# Designing a minibinder for an archaeal acetyltransferase

The target was ribosomal protein S18-alanine N-acetyltransferase from unclassified Candidatus Bathyarchaeota.

Target sequence: MRSVTASDLATVHRIELDSYTDPWPRSIFQLMRGRAPDLFLVAEAEDAIIGYVIGEIEWREGVRVGHVMNIAIGENWRRKGLANGLLDELERRFAERRVECSYLEVRASNTPAQSLYRKRGYTEVGRLSGYYRDEDGLAMEKPLL

Starting binder: RKRFGAGDSLILNPNFFEMLSRELSRALRDPDVDEDYLRILLEVEAWYKKKARERGIEPKIVR

Predicted structure:
Amino acid sequence: MRSVTASDLATVHRIELDSYTDPWPRSIFQLMRGRAPDLFLVAEAEDAIIGYVIGEIEWREGVRVGHVMNIAIGENWRRKGLANGLLDELERRFAERRVECSYLEVRASNTPAQSLYRKRGYTEVGRLSGYYRDEDGLAMEKPLL
Amino acid sequence: RKRFGAGDSLILNPNFFEMLSRELSRALRDPDVDEDYLRILLEVEAWYKKKARERGIEPKIVR
């Protein structure tokens, strides 16, 4: 796992387009890299980008919160533990920056992702009515201490 | 198979909205701004407004 570079962004965006029905535009990936490149991580295999995670540090009531904003694994590389590896490194970098918890949203219908997050120590802290166009989101947090 | 609708989550994130507004305001007033950075911000603003209108939300981005 390593920090993203400008040359990675085309491949990252292709993975995004393949992974989501309502993908981020390329300009958002460019913005996130410019703001916090060390919280935008890529996974490599065989000289190719095969997955990524994007984080941001937010201030909430005087506390640093690490927001896991986007994560995707290339279709041919799923179910190989790569999401856990990306989350491990991002959470470590959050902790280095005095982040007190890791926070994310997930679709209420995405049971596999919710199970992964619960196994990693995330717990549900709220339900976000209509957060996604066609369904609710769940807010989940993990203390980093 | 596709897992998440990623775009909708940003338009409801108040921290993202505040950051975008702050960066636009600062970049538009900076005579030495990186033109590529300003272009990226304007593209993100356009996308944000389009997605917000699709949801029936009228964001007031401060420039």
């Amino acid at each position: 796992m390593r920090s993203v570079t400008a040359s990675d962004l085309a491949t990252v965006h292709r993975i995004e387009l393949d992974s989501y029905t309502d993908p981020w535009p390329r300009s958002i990936f460019q913005l996130m890299r410019g703001r916090a490149p060390d919280l935008f991580l890529v996974a490599e295999a065989e000289d190719a980008i095969i997955g990524y995670v994007i984080g941001e540090i937010e201030w909430r009531e005087g506390v640093r919160v690490g927001h896991v904003m986007n994560i995707a694994i290339g279709e041919n590389w799923r179910r190989k533990g790569l999401a856990n590896g990306l989350l491990d490194e991002l959470e470590r970098r959050f902790a280095e920056r005095r982040v007190e918890c890791s926070y994310l949203e997930v679709r209420a219908s995405n049971t596999p992702a919710q199970s992964l997050y619960r196994k990693r120590g995330y717990t549900e802290v709220g339900r976000l009515s209509g957060y996604y166009r066609d369904e609710d989101g769940l807010a989940m947090e993990k203390p980093l201490l | 198979r596709k897992r998440f609708g990623a775009g909708d989550s940003l338009i409801l994130n108040p921290n993202f909205f505040e950051m975008l507004s702050r960066e636009l305001s600062r970049a538009l007033r900076d005579p030495d701004v990186d033109e590529d950075y300003l272009r990226i911000l304007l593209e993100v603003e356009a996308w944000y407004k389009k997605k917000a209108r699709e949801r029936g939300i009228e964001p007031k981005i401060v420039r």

All structures and binding effects here were computed, and would need experiments to confirm them.

## Design 1

Think of Ala6 to Pro with Asp8 to Glu as a predicted upgrade to binding. In the binder's opening loop, Pro6 stayed against target Tyr20 and Trp24 and added Asn70, perhaps stiffening the loop too. In helix 1, the longer Glu8 traded a salt bridge to target Arg133 for contact with Tyr131 and Tyr132, escaping the acidic Asp22. This became the reference.

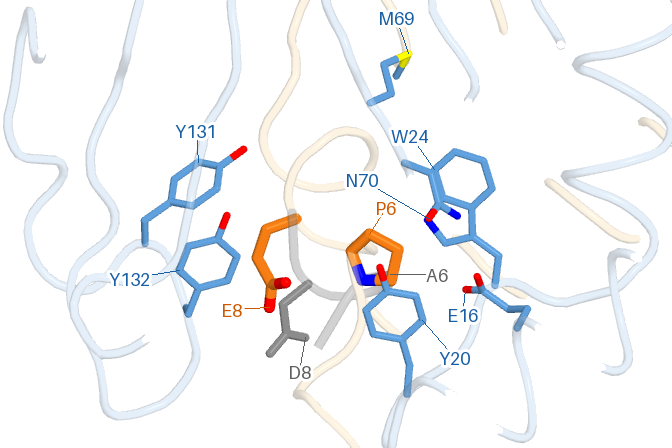
Ala6 to Pro and Asp8 to Glu by target Tyr20, Trp24 and Tyr131, with old side chains gray, new ones orange and target residues blue. Each close-up shows one of several predicted models, with close polar atoms joined by dashes; the text counts only contacts that most of the models share.

## Design 2

Arg3 to Pro, Phe4 to Asp, Ser9 to Val and Lys50 to Glu left predicted potency about unchanged. Asp4 formed a salt bridge with target Arg107 but sat near Asp134, while Pro3 and Val9 gave up hydrogen bonds to target Ser19 and Met69, respectively. Position 50 stayed off the interface. Gains and losses may have cancelled, and the reference stood.

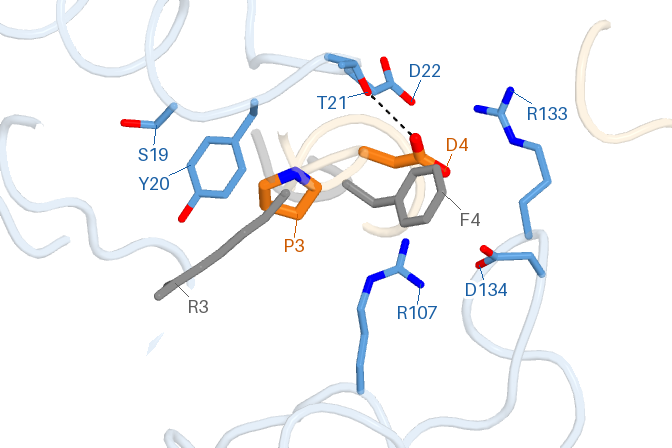
Phe4 to Asp and Arg3 to Pro by target Thr21 and Arg107.

## Design 3

The variant with Gly5 to Phe and Leu10 to Phe performed far worse than the reference in the prediction. Phe10 kept leucine's target partners, Trp24, Ile28 and Met69, and Phe5 reached Ile71. But the binder moved, and its Lys2 lost target Leu17, Asp18 and Ser19, suggesting too little room for the added bulk.

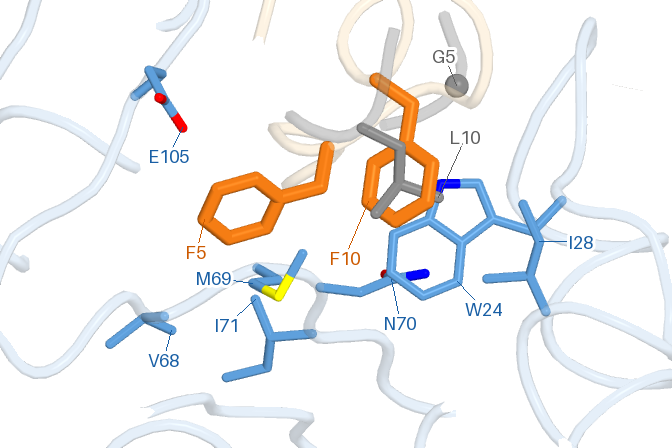
Leu10 to Phe and Gly5 to Phe by target Trp24, Ile28 and Ile71.

## Design 4

With Phe4 to Leu and Gly5 to Asp, predicted binding worsened. Asp5 made a salt bridge to target Arg107, and Leu4 lay against Tyr20 instead of that arginine. Binder Lys2 again lost its hold, so the loop may have needed glycine's flexibility more than the new charge pair.

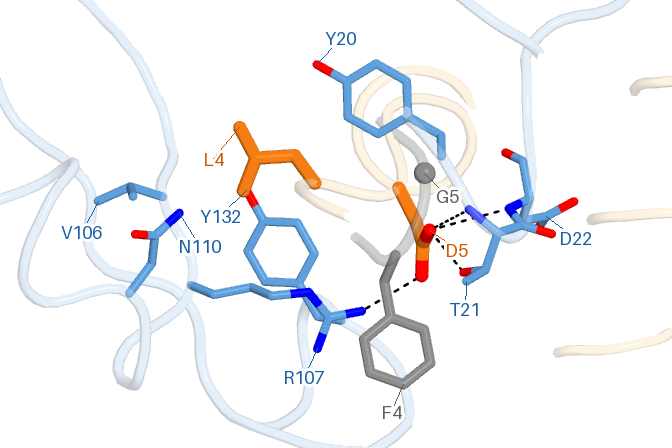
Phe4 to Leu and Gly5 to Asp by target Tyr20 and Arg107, with the old binder overlaid on the new pose.

## Design 5

Taken together, Glu8 to Ser, Asn13 to Tyr, Met19 to Gln and Glu43 to Leu were a predicted downgrade. Ser8 bonded to target Asp22 instead of lying along Tyr131 and Tyr132, and Tyr13, in the loop after helix 1, exchanged target Glu58 for His67 and Met69. Positions 19 and 43 kept their partners. The binder shifted, breaking Pro6's backbone hydrogen bond to target Trp24.

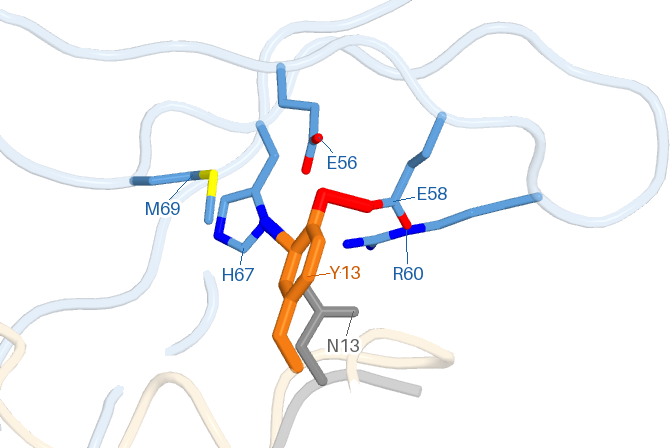
Asn13 to Tyr by target Glu58, His67 and Met69.

## Design 6

Arg1 to Lys, Lys2 to Val, Pro6 to Asp and Arg55 to Lys rendered the binder less potent in the model. The opening loop relocated, with Val2 going to target Pro112 and Ala113, and Asp6 leaving Tyr20 and Trp24 for Arg107. That aromatic patch probably suited a nonpolar ring better than a charge. In helix 3, Lys55 lost arginine's hydrogen bonds to the target backbone at Gly130 and Tyr131.

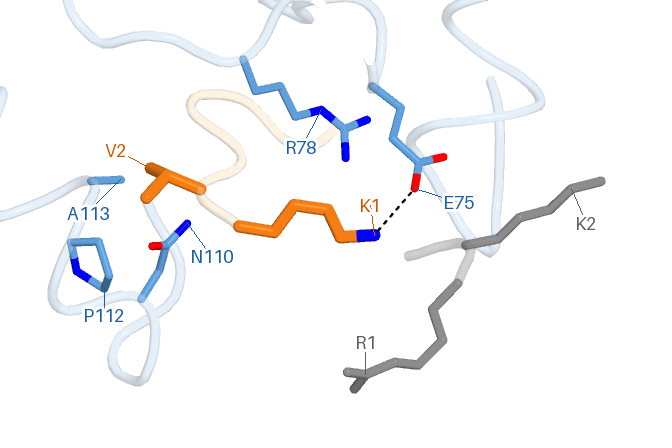
Lys2 to Val and Arg1 to Lys by target Arg78, Pro112 and Ala113, with the old binder overlaid on the new pose.

## Design 7

Against the target, the Glu8 to Lys and Leu10 to Lys variant was predicted to fare far worse than the reference. Lys8 paired with target Glu16 and entered the patch Pro6 had occupied, while Lys10 abandoned Trp24, Ile28 and Met69 for Tyr131. Keeping a charge off that greasy surface may have driven the binder's rearrangement.

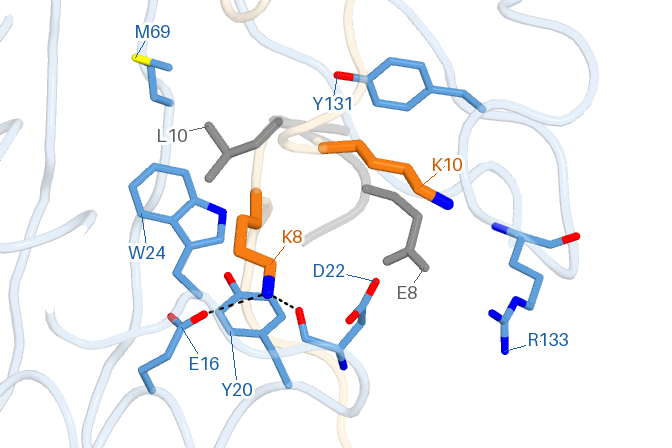
Glu8 to Lys and Leu10 to Lys by target Glu16, Trp24 and Tyr131, with the old binder overlaid on the new pose.

## Design 8

For Phe4 to Tyr, Glu8 to Ile, Leu10 to Trp and Arg55 to Tyr, computed binding fell sharply. Trp10 found no partners beyond leucine's, Ile8 left target Tyr131 and Tyr132, and Tyr55 lost arginine's hydrogen bonds. Tyr4 moved to target Ala113 as the binder slid. The swaps seemed to add bulk at the expense of fit.

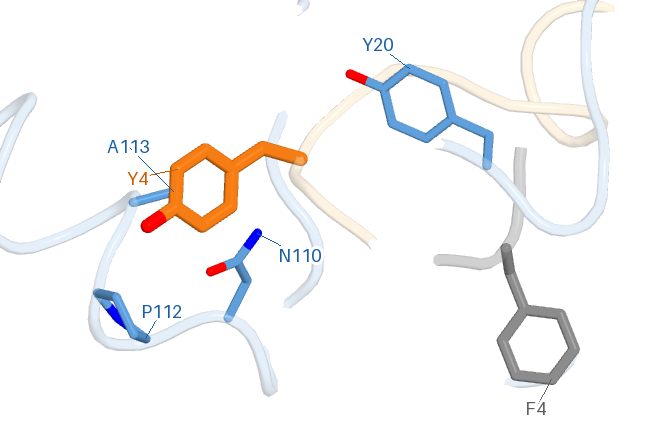
Phe4 to Tyr by target Tyr20 and Ala113, with the old binder overlaid on the new pose.

## Design 9

Think of Pro6 to Met, Ser9 to Trp, Leu10 to Phe and Ile40 to His as a large predicted downgrade. Met6 reached target residues Val68 through Ile71 but left Tyr20 and Trp24, and Trp9 turned to Tyr132 and Arg133. Phe10 lost target Ile28, while His40, in helix 3, retained only Gln30. The binder was displaced, and its new contacts apparently could not compensate.

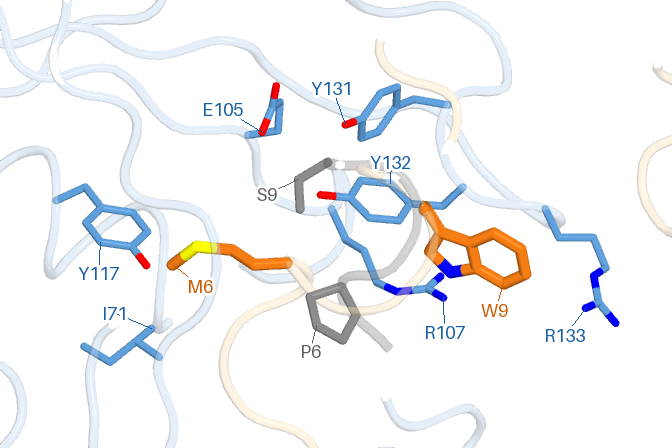
Pro6 to Met and Ser9 to Trp by target Ile71, Tyr117 and Tyr132.

## Design 10

Phe4 to Asp, Ser9 to Val, Leu12 to Arg and Asn15 to Glu raised predicted potency. Val9 nestled against target Trp24, His67 and Met69, a plausible home for a small hydrophobe. Asp4 hydrogen-bonded to target Thr21, Arg12 to the backbone of Gly130 and Tyr131, and Glu15, in helix 2, to that of Trp59, despite the acidic Glu58 nearby. The first two swaps had appeared in neutral design 2, so context seemed to matter. This became the reference.

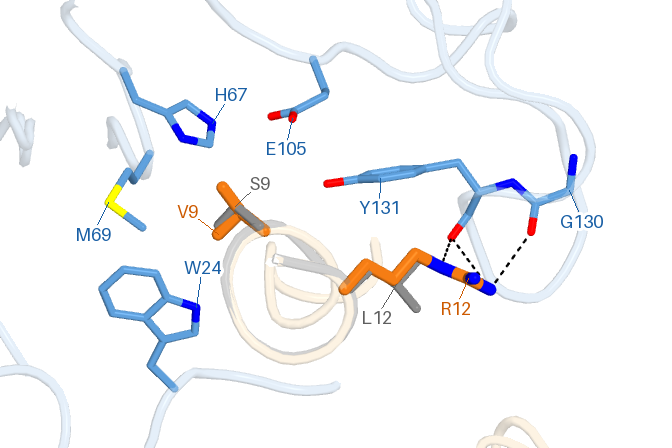
Ser9 to Val and Leu12 to Arg by target Trp24, Met69 and Tyr131.

## Design 11

The variant carrying Arg3 to Asn, Leu10 to Met, Phe16 to Ser and Glu54 to Arg did far worse than the reference in the prediction. It could not be placed reliably on the target, so its contacts were unknown. Phe16 had covered target Leu31 and Met32, which a small polar serine would do poorly, but that explanation was only a guess.

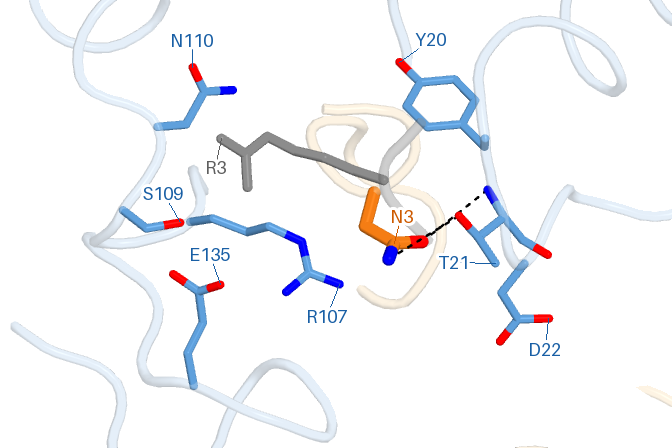
Arg3 to Asn by target Thr21 and Asn110.

## Design 12

With Ile40 to Tyr and Arg55 to Asn, both in helix 3, predicted binding dropped steeply. Tyr40 met the same target residues as isoleucine, Ser27, Gln30 and Leu31, while Asn55 only grazed Arg133. Binder Leu10 also lost target Met32. These modest changes did not explain so large a drop.

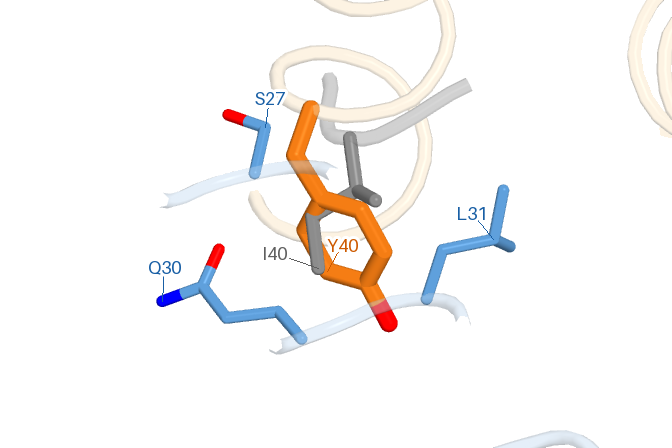
Ile40 to Tyr by target Ser27, Gln30 and Leu31.

## Design 13

Phe16 to Leu with Val44 to Phe amounted to a major predicted downgrade. Leu16 withdrew from target Leu31 and Met32, and Phe44, in helix 3, kept Ile28 and Leu31 but lost Ser27. This hydrophobic face seemed sensitive to shape, since moving the ring from one binder helix to another covered it less well.

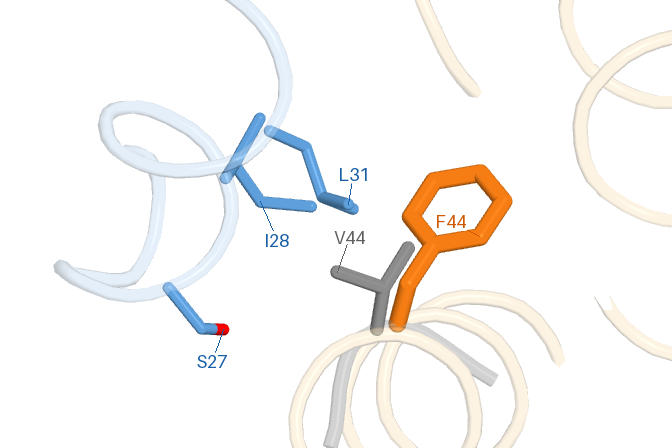
Val44 to Phe by target Ser27, Ile28 and Leu31.

## Design 14

Gly7 to Val and Arg12 to Leu, both in helix 1, made the binder more potent in the model. Val7 rested against target Asp22, filling space that glycine could not. Leu12 stayed on target Tyr131, and binder Arg55 took over the backbone hydrogen bonds to Gly130 and Tyr131, which may have made Arg12 dispensable. This became the reference.

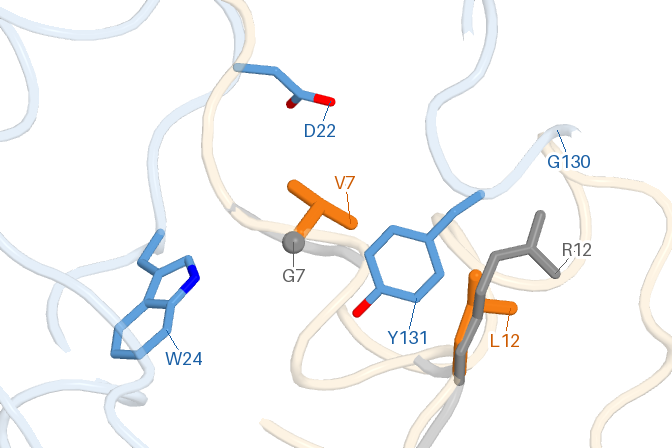
Arg12 to Leu and Gly7 to Val by target Asp22 and Tyr131.

## Design 15

The Asp4 to Asn and Arg55 to Lys variant was expected to bind less well than the reference. Neutral Asn4 kept the hydrogen bond to target Thr21 but lost the Arg107 salt bridge. Lys55 bonded to target Tyr131 but let go of Gly130 and Arg133, consistent with lysine lacking arginine's broad, forked tip.

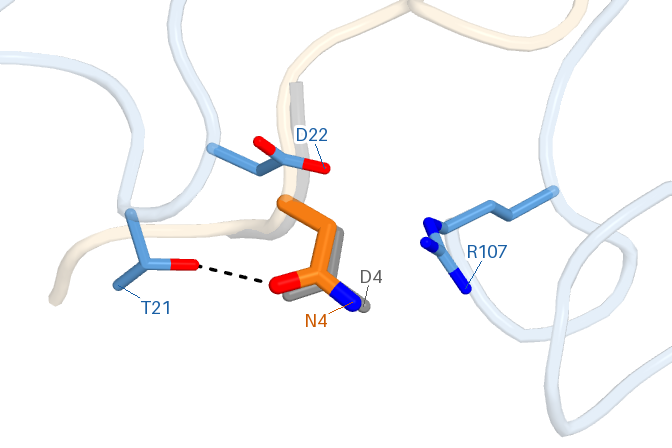
Asp4 to Asn by target Thr21 and Arg107.

## Design 16

With Arg3 to Pro, Asp4 to Glu, Leu12 to Arg and Phe17 to Ala, predicted binding improved. The longer Glu4 bridged target Arg107 and Arg133 and no longer sat near Asp134, while Pro3 lay against Tyr20. Arg12 reclaimed the target backbone at Gly130 and Tyr131, and binder Arg55 paired with Asp22 instead. Position 17 stayed off the interface. Better charge matching was a plausible cause, and this became the reference.

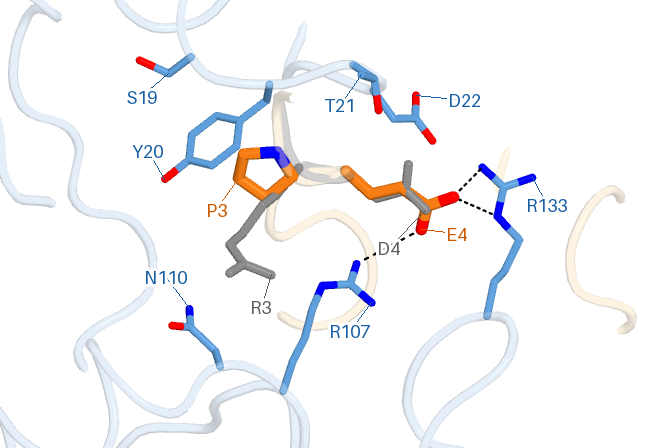
Asp4 to Glu and Arg3 to Pro by target Tyr20, Arg107 and Arg133.

## Design 17

Think of Leu10 to Met with Ile40 to Val as neutral for predicted binding. Flexible Met10 added target Met32 and Met69, though binder Phe16 lost Met32, and Val40 kept isoleucine's partners. Both sites apparently tolerated a similar aliphatic side chain. The reference stood.

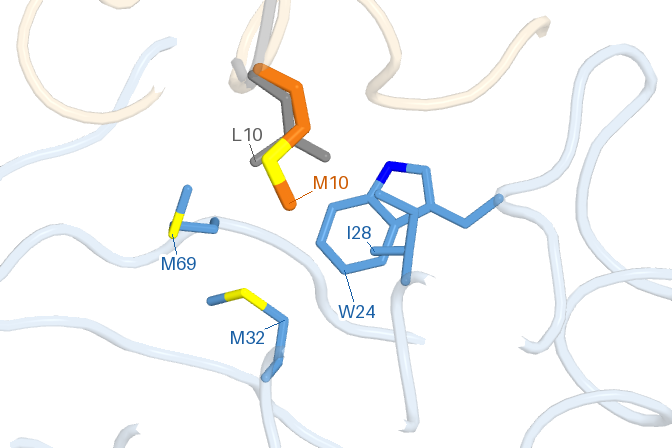
Leu10 to Met by target Trp24, Met32 and Met69.

## Design 18

Glu4 to Gln, Glu8 to Leu, Leu10 to Tyr and Arg12 to Met left the binder far less potent in the prediction. Uncharged Gln4 lost its salt bridges, Leu8 only skimmed target Tyr131, and Met12 came off the target. Tyr10 held target Trp24 but not Ile28. The binder shifted, probably because so many anchors went together.

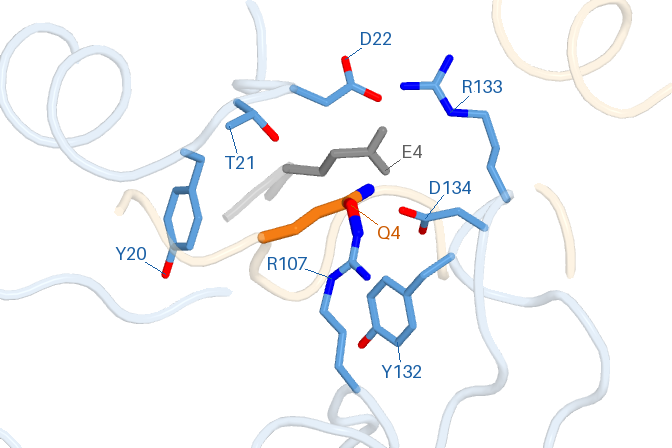
Glu4 to Gln by target Arg107 and Arg133.

## Design 19

The Val9 to Glu and Glu15 to Asn variant performed on par with the reference in the model. Glu9 left its hydrophobic site and hydrogen-bonded to target Tyr132, near the acidic Glu105, while Asn15 lost Trp59. Binder Leu10 picked up target Met69, perhaps offsetting those losses. The reference stood.

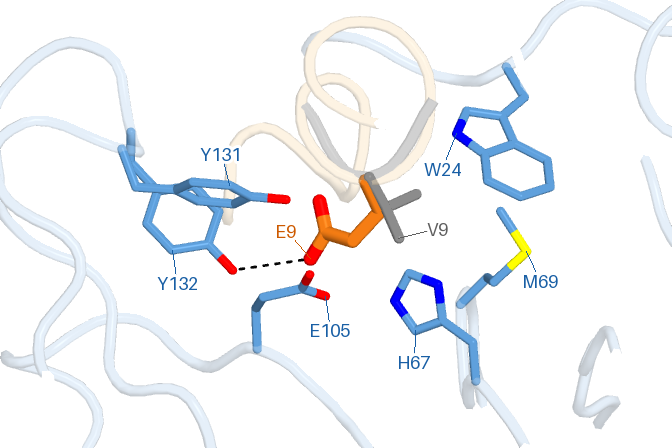
Val9 to Glu by target Trp24, Glu105 and Tyr132.

## What the predictions favored

Design 16 was the best overall, carrying forward designs 1, 10 and 14, and was predicted to bind far better than the start.

Final binder: RKPEGPVEVLIRNPEFAEMLSRELSRALRDPDVDEDYLRILLEVEAWYKKKARERGIEPKIVR

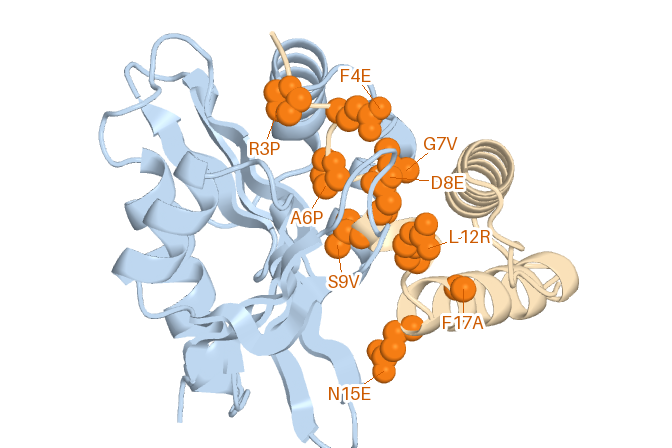
The final complex, with the target pale blue, the binder pale orange and side chains that differ from the start as orange spheres.

Every swap came with others, so individual preferences remained inferences. In the binder's opening loop, the predictions favored Lys2 against target Leu17 through Thr21, glycine at 5, and proline at 6 on Tyr20 and Trp24. An acid at 4 suited target Arg107, with glutamate also reaching Arg133.

In helix 1, they favored valine at 7, glutamate at 8 along target Tyr131 and Tyr132, and leucine or methionine at 10 on Trp24 and Ile28. Position 9 accepted valine or glutamate. Position 12 accepted leucine or arginine, with binder Arg12 or Arg55 bonding to the target backbone at Gly130 and Tyr131.

The target helix spanning Ser27 to Met32 was best served by binder Phe16, Val44, Trp47 and isoleucine or valine at 40. The predictions argued against rings or lysine at 10, rings at 40 or 44, shrinking Phe16, neutralizing the acid at 4, and replacing Arg55.